Designing an antibody against an Achromobacter type I secretion domain

The target is a type I secretion C-terminal target domain of the VC_A0849 subclass, from Achromobacter, and may be one part of a larger protein. The binder is an antibody Fv with two chains, VH and VL, and numbering runs sequentially along each chain.

Target sequence: MLVGENDSTLTKYLDFRKEGYNTVIDVNTQGKLGTQGADQKIVLENVDLTHDAYGQFMNNQAIINDLLQKGKLNVDHG

Starting design: VH: EVQLVESGGGLIQPGGSLRLSCSASEFLINSLSTTWVRQAPGKGLEWVSIIILGVITNYADSVKGRFSISRDDSRNTLYLQMNSLRAEDTAVYYCARAELTEYGDGSQYAFDIWGQGTMVTVSS VL: QSALTQPPSASGSPGQSVTISCTGTRSDIGGYGYVSWYQQHPGKAPKLIISEDSKRPSGVPARFSGSKSGNRASLTVSGLQTEDEADYYCSSYGGFLQPAVFGTGTKVTVL

This is the structural model for those sequences.
């Protein structure tokens, strides 16, 4: 199965949460986050990915969908 | 056509810096992930760096702290900023689309689109 | 960051078969990851020829086949042709943040 724009499988790898002014990303590198917890952690300093442009909280799937959509904002005719 | 084109390579002295660019045409520079892979002259392929969802980055241990990957979606371009260059960084640098797939219990990134590479030579 | 082990060279005459091994560990080839294979002609970028251990992308001839058992993968090139002379690299899934662990490469010579 291809991981893409309507694929909910990325939540098996990633969980986003706010810590202070930072976004912390818990990662399971084998896609077993829900059963085995994180095996790595990434800190994005002074970045809040957990709220949208209007200040509303976004859950994990919404954050992933937003990031995928941002990557698709460039015009593509193919 | 769908293609990736690298640029920015050249000759640089040890300790110097270069920024490589990778421009995509006819597809978005991977909305999920894109990657840099390098190949020293006469040697094999070595994964260097990946950017996922435009915000998650990782690096091979040999370049961690010296290289920085980024993406400019408005220009459909991937970048690799290389600092504190060493002789062992001499290589052809390829960018590639890293397509993540899951099948059964297995996962992979398949690199299905590659640029032609840009040569970086680090020499006194 | 260890590489997967491949023989440095392999050779065969036209029409024969050549098999290239790719040996890793339980944490890469033997884990949850799939193996991919890339062909690289001199001066050219690598080209994906096998994914998901044994799947051929569109346009890759049927004479290329892949298999995996345990922590070892194999690429077989049957009906060897002169254009198959190239370097071949295996790669395994290193994890979500590490997209590939590449093999050491095998130069295939067509005699």

The site spans helices bearing target L10, K12, Y13, L67 and L68, strands bearing L14, I25, V27, Q40 and I42, and loops around M1 to V3, T29 and K72 to N74. All structures and binding effects described here are inferred by computation, not observed in experiments. Each candidate is made from the best design so far and compared with it.

What does VH S107Y do in CDR-H3? It is predicted to destabilize the complex greatly and is dropped. The serine hydrogen-bonds to target Y13. The tyrosine packs against target T9 and Y13 and hydrogen-bonds to both, reaching Y13 through backbone. However, VH L100 loses its backbone hydrogen bond with target V3, VH T101 leaves target L2, and VH E102 loses its hydrogen bond to Y13. The large ring probably makes its contacts by displacing the rest of the loop.

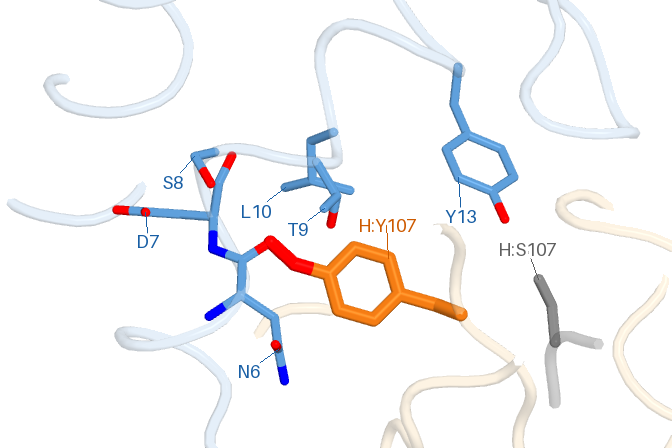
VH S107Y is shown near target T9, L10 and Y13, with the old side chain gray, the new one orange and target residues blue. These views use one predicted model apiece and draw its polar contacts as dashes; some don't hold up in repeat predictions, and the text doesn't count them.

How does VL L97V fare in CDR-L3? Computed binding goes down, so leucine stays. It rests against target V27, Q40 and I42, whereas the shorter valine only grazes the last two. VL F96 also loses its packing on target T29. New contacts from VH E102 to target T9 and from VL Y32 to target Q30 do not compensate, which suggests that leucine's reach across the strands matters.

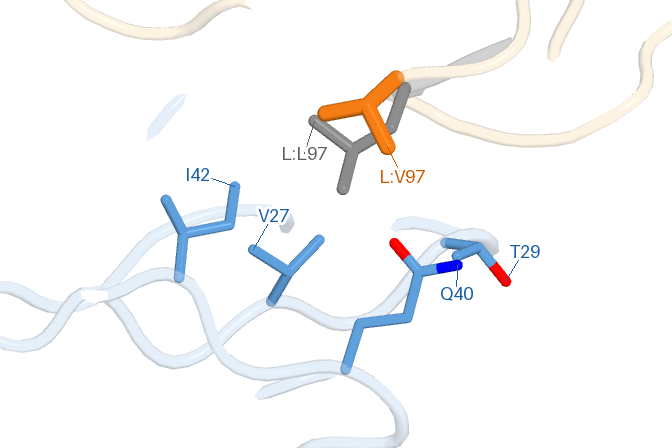
VL L97V is shown with target V27, T29, Q40 and I42.

What happens when VH L53G in CDR-H2 is paired with VL L97I? The candidate is far less likely to bind, by the model, and neither mutation is kept. No reliable pose emerges. Glycine removes the side chain that covers target L67 and L68, while isoleucine moves a branch closer to the backbone at the position facing target V27, Q40 and I42. Either could spoil the hydrophobic fit, and this candidate cannot separate them.

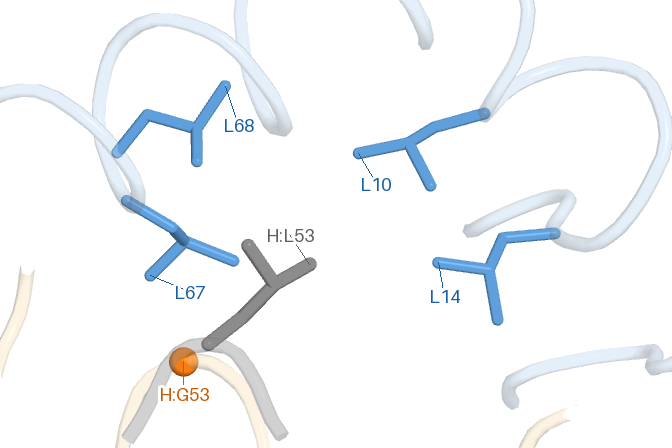
VH L53G is overlaid on the earlier design's pose, near target L10, L14, L67 and L68.

What comes of VH T101D in CDR-H3? It is computed to be highly unfavorable and is set aside. Threonine packs against target L2, but the aspartate variant has no dependable placement on the target. Trading a methyl-bearing side chain for a negative charge beside a leucine is a plausible cause.

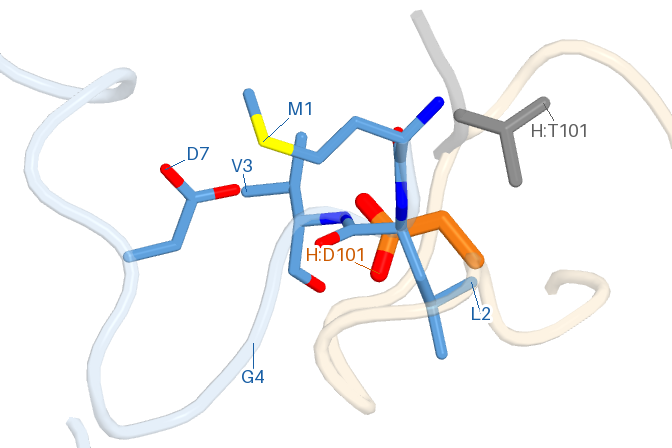
VH T101D is overlaid on the earlier design's pose, near target M1, L2 and V3.

How do VH E102F and VL F96W, in the two CDR3 loops, work together? Computed binding falls sharply, and both are discarded. The glutamate forms a salt bridge with target K12 and a side-chain hydrogen bond to Y13, neither of which phenylalanine can supply. VL F96 fits among target L10, Y13, L14 and T29, where tryptophan may be too bulky. The model finds no convincing pose, and the loss cannot be assigned to one mutation.

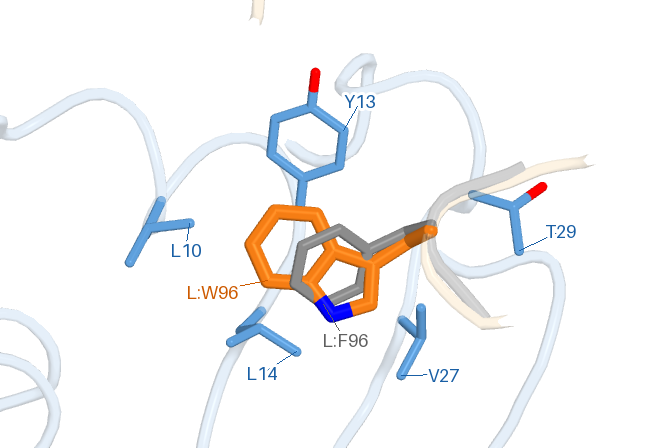
VL F96W is overlaid on the earlier design's pose, among target L10, Y13, L14, V27 and T29.

What is the effect of VH L28T in CDR-H1? It is predicted to stabilize the complex, and this candidate becomes the best design so far. Leucine lies against target K72 and N74, while threonine makes no lasting contact, so the contacts do not explain the gain. A smaller, polar residue may simply sit more comfortably beside these polar side chains.

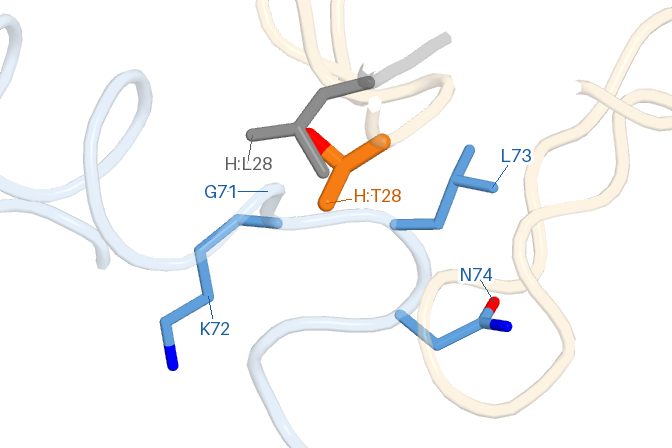
VH L28T is shown beside target G71, K72, L73 and N74.

With VH T28 in place, what does VH L32F do in the same loop? By the model, it makes the antibody much less likely to bind, and leucine is retained. Leucine packs on target L10, but phenylalanine merely brushes target V3. VH N30 gains a hydrogen bond to the backbone of target L68, while VH L100 loses its backbone bond with V3 and VH T101 lets go of target M1 and L2. As with VH S107Y, an added ring seems to disturb how CDR-H3 holds the target's N-terminus.

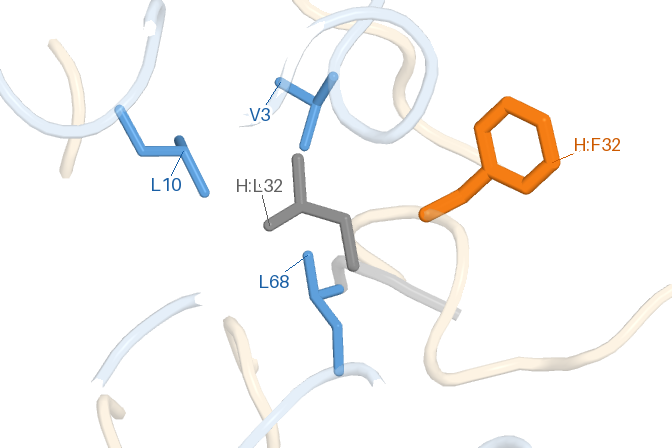
VH L32F is shown with target V3, L10 and L68.

Where does VL Y93V in CDR-L3 lead? A large destabilization of the complex is predicted, so tyrosine remains. It hydrogen-bonds to the backbone of target T29, and the valine variant yields no trustworthy pose. Valine lacks both the hydroxyl and the ring, so the cost could come from that bond or from lost support for the loop's shape.

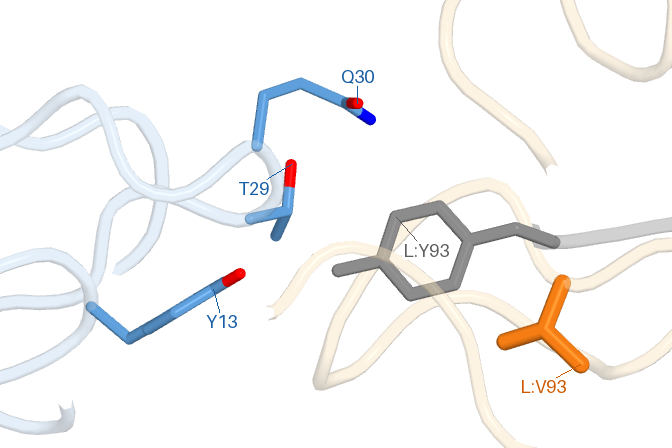
VL Y93V is overlaid on the earlier design's pose, near target Y13, T29 and Q30.

What about VH G54A in CDR-H2? The mutation is computed to be unfavorable and is not carried forward. Neither residue touches the target consistently, leaving the result unexplained by contacts. Glycine may permit a backbone turn that positions its neighbors, VH L53 and V55, against target L67.

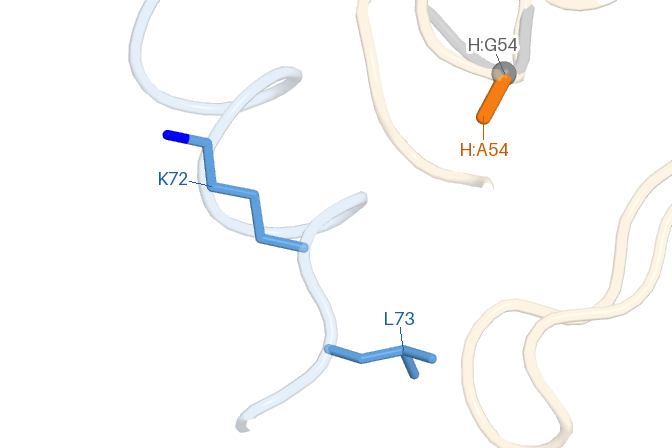
VH G54A is shown with target K72 and L73.

How does the complex respond to VL L97Y? Computed binding goes down steeply, and leucine again stays. Its packing on target V27, Q40 and I42 gives way to a model with no credible pose. Tyrosine is longer, flatter and more polar at its tip. Together with the valine result, this suggests a space that suits a medium-sized aliphatic side chain.

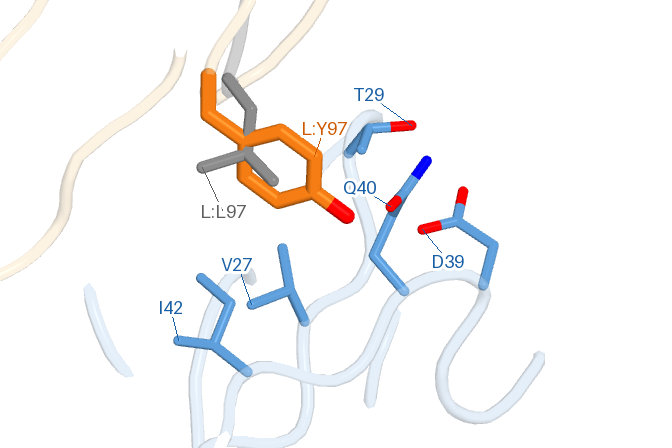
VL L97Y is overlaid on the earlier design's pose, near target V27, T29, Q40 and I42.

What follows from VH L53Q? This candidate is far less likely to bind, by the model, and is dropped. Leucine covers target L67 and L68, whereas the glutamine variant cannot be placed reliably. Glutamine is similar in size, but its amide needs hydrogen-bond partners that leucine side chains cannot offer. This helical patch appears to need a nonpolar partner, which would also fit the earlier candidate carrying glycine here.

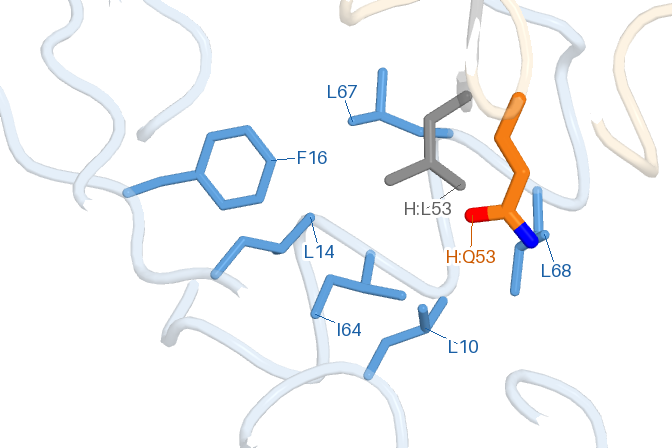
VH L53Q is overlaid on the earlier design's pose, near target L10, L14, I64, L67 and L68.

What does VL G95N bring to CDR-L3? It is computed to be favorable and joins VH L28T in the best design so far. Glycine hardly meets target T29 and Q30, while asparagine packs against T29. Farther away, VH S23 gains contact with target D76, VH A24 forms a backbone hydrogen bond with target N74, and VH T28 hydrogen-bonds to N74 too.

Meanwhile, the hydrogen bonds from VH S107 to target Y13 and from VL Y93 to target T29 disappear, as does VL L97's contact with target I42. The gain may therefore reflect a small resettling of the whole interface. It also suggests that VL Y93 matters for more than its hydrogen bond.

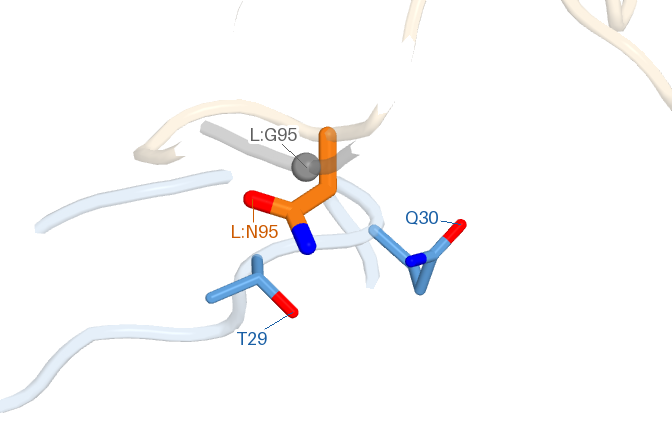
VL G95N is shown beside target T29 and Q30.

On this background, how does VL L97I fare alone? It is predicted to destabilize the complex severely and is not kept. Leucine now packs on target V27, T29 and Q40, but isoleucine holds no steady contact and the pose shifts. VH S23, A24 and T28 lose contacts with target D76, N74 and K72, respectively. Since the two side chains are isomers, shape is the likely issue: isoleucine, like valine, branches right next to the backbone.

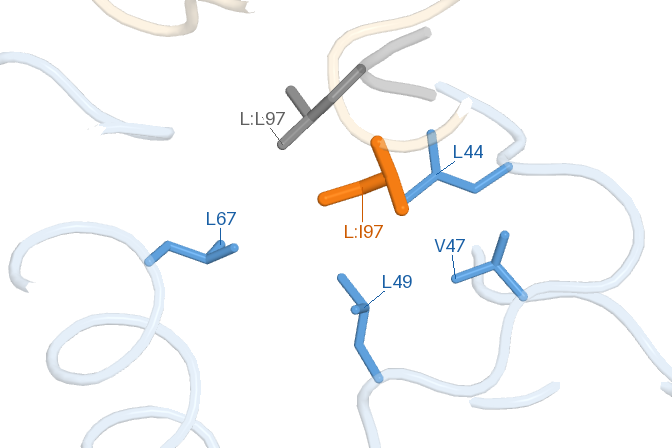
VL L97I is shown with the old binder overlaid on the new pose, near target L44, V47, L49 and L67.

What results from combining VH E102D with VL G31S in CDR-L1? Computed binding goes up, and both enter the best design so far. Aspartate preserves glutamate's salt bridge with target K12, its hydrogen bond and packing with Y13, and its backbone bond with M1, while trading contact with V3 for T9. VH L32 gains packing on target V3 and VH S107 regains its bond to Y13, though VH R75 loses a salt bridge with target D76.

VL position 31 has no persistent target contact as either glycine or serine. The shorter acid may let CDR-H3 sit more snugly, but neither mutation is tested alone, so neither can take the credit.

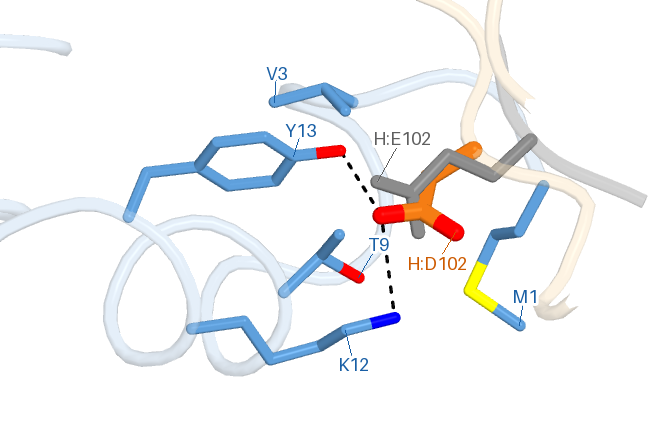
VH E102D is shown with target M1, V3, T9, K12 and Y13.

What happens with VH E99R in CDR-H3 plus VL F96L? The pair is computed to be unfavorable, and both are left out. Arginine packs on target L2, which glutamate only skims. Leucine keeps the contacts with target Y13 and T29, including the backbone bond, but loses phenylalanine's reach to L10 and L14. VH L32 and N76 gain contacts with target L10 and L73, respectively, while VH S23, A24 and T28 lose contacts along target N74 and D76. Less hydrophobic coverage could explain the decline, but so could the charge reversal.

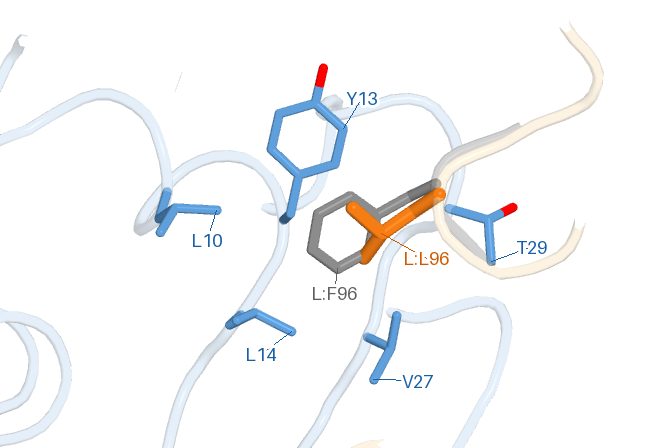
VL F96L is shown among target L10, Y13, L14, V27 and T29.

The best design overall carries VH L28T and E102D with VL G31S and G95N. It is far more likely to bind than the starting design, by the model, and its interface is predicted with confidence.

Final design: VH: EVQLVESGGGLIQPGGSLRLSCSASEFTINSLSTTWVRQAPGKGLEWVSIIILGVITNYADSVKGRFSISRDDSRNTLYLQMNSLRAEDTAVYYCARAELTDYGDGSQYAFDIWGQGTMVTVSS VL: QSALTQPPSASGSPGQSVTISCTGTRSDIGSYGYVSWYQQHPGKAPKLIISEDSKRPSGVPARFSGSKSGNRASLTVSGLQTEDEADYYCSSYGNFLQPAVFGTGTKVTVL

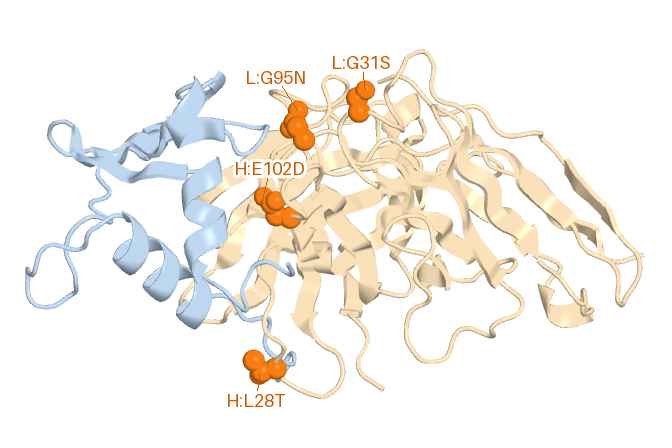
The whole final complex is shown with the target pale blue, the binder pale orange and side chains that differ from the start as orange spheres.

What does this target want from a binder? The predictions favor closely fitted nonpolar side chains on its hydrophobic surface: leucine at VH 53 against target L10, L67 and L68, at VH 32 against V3, and at VL 97 against V27, T29 and Q40. VL F96 covers target L10, Y13 and L14, although it is never varied alone. VH V55 and I56 extend the hydrophobic contact, and their alternatives are untested.

Around that core, the predictions favor backbone pairing of VH L100 and D102 with the target's N-terminus, threonine at VH 101, an acid at VH 102 facing target K12 and Y13, and a small serine at VH 107. Modest polar residues suit the edges, with VL N95 at target T29 and VH T28 at K72 and N74, where CDR-H1 and the VH framework hydrogen-bond along the target's C-terminal loop. VH G54 and VL Y93 are best retained. The changes to avoid, by the model, are aromatic rings at VH 32, VH 107 or VL 97, valine or isoleucine at VL 97, and an amide at VH 53 or a negative charge at VH 101, both of which face target leucines.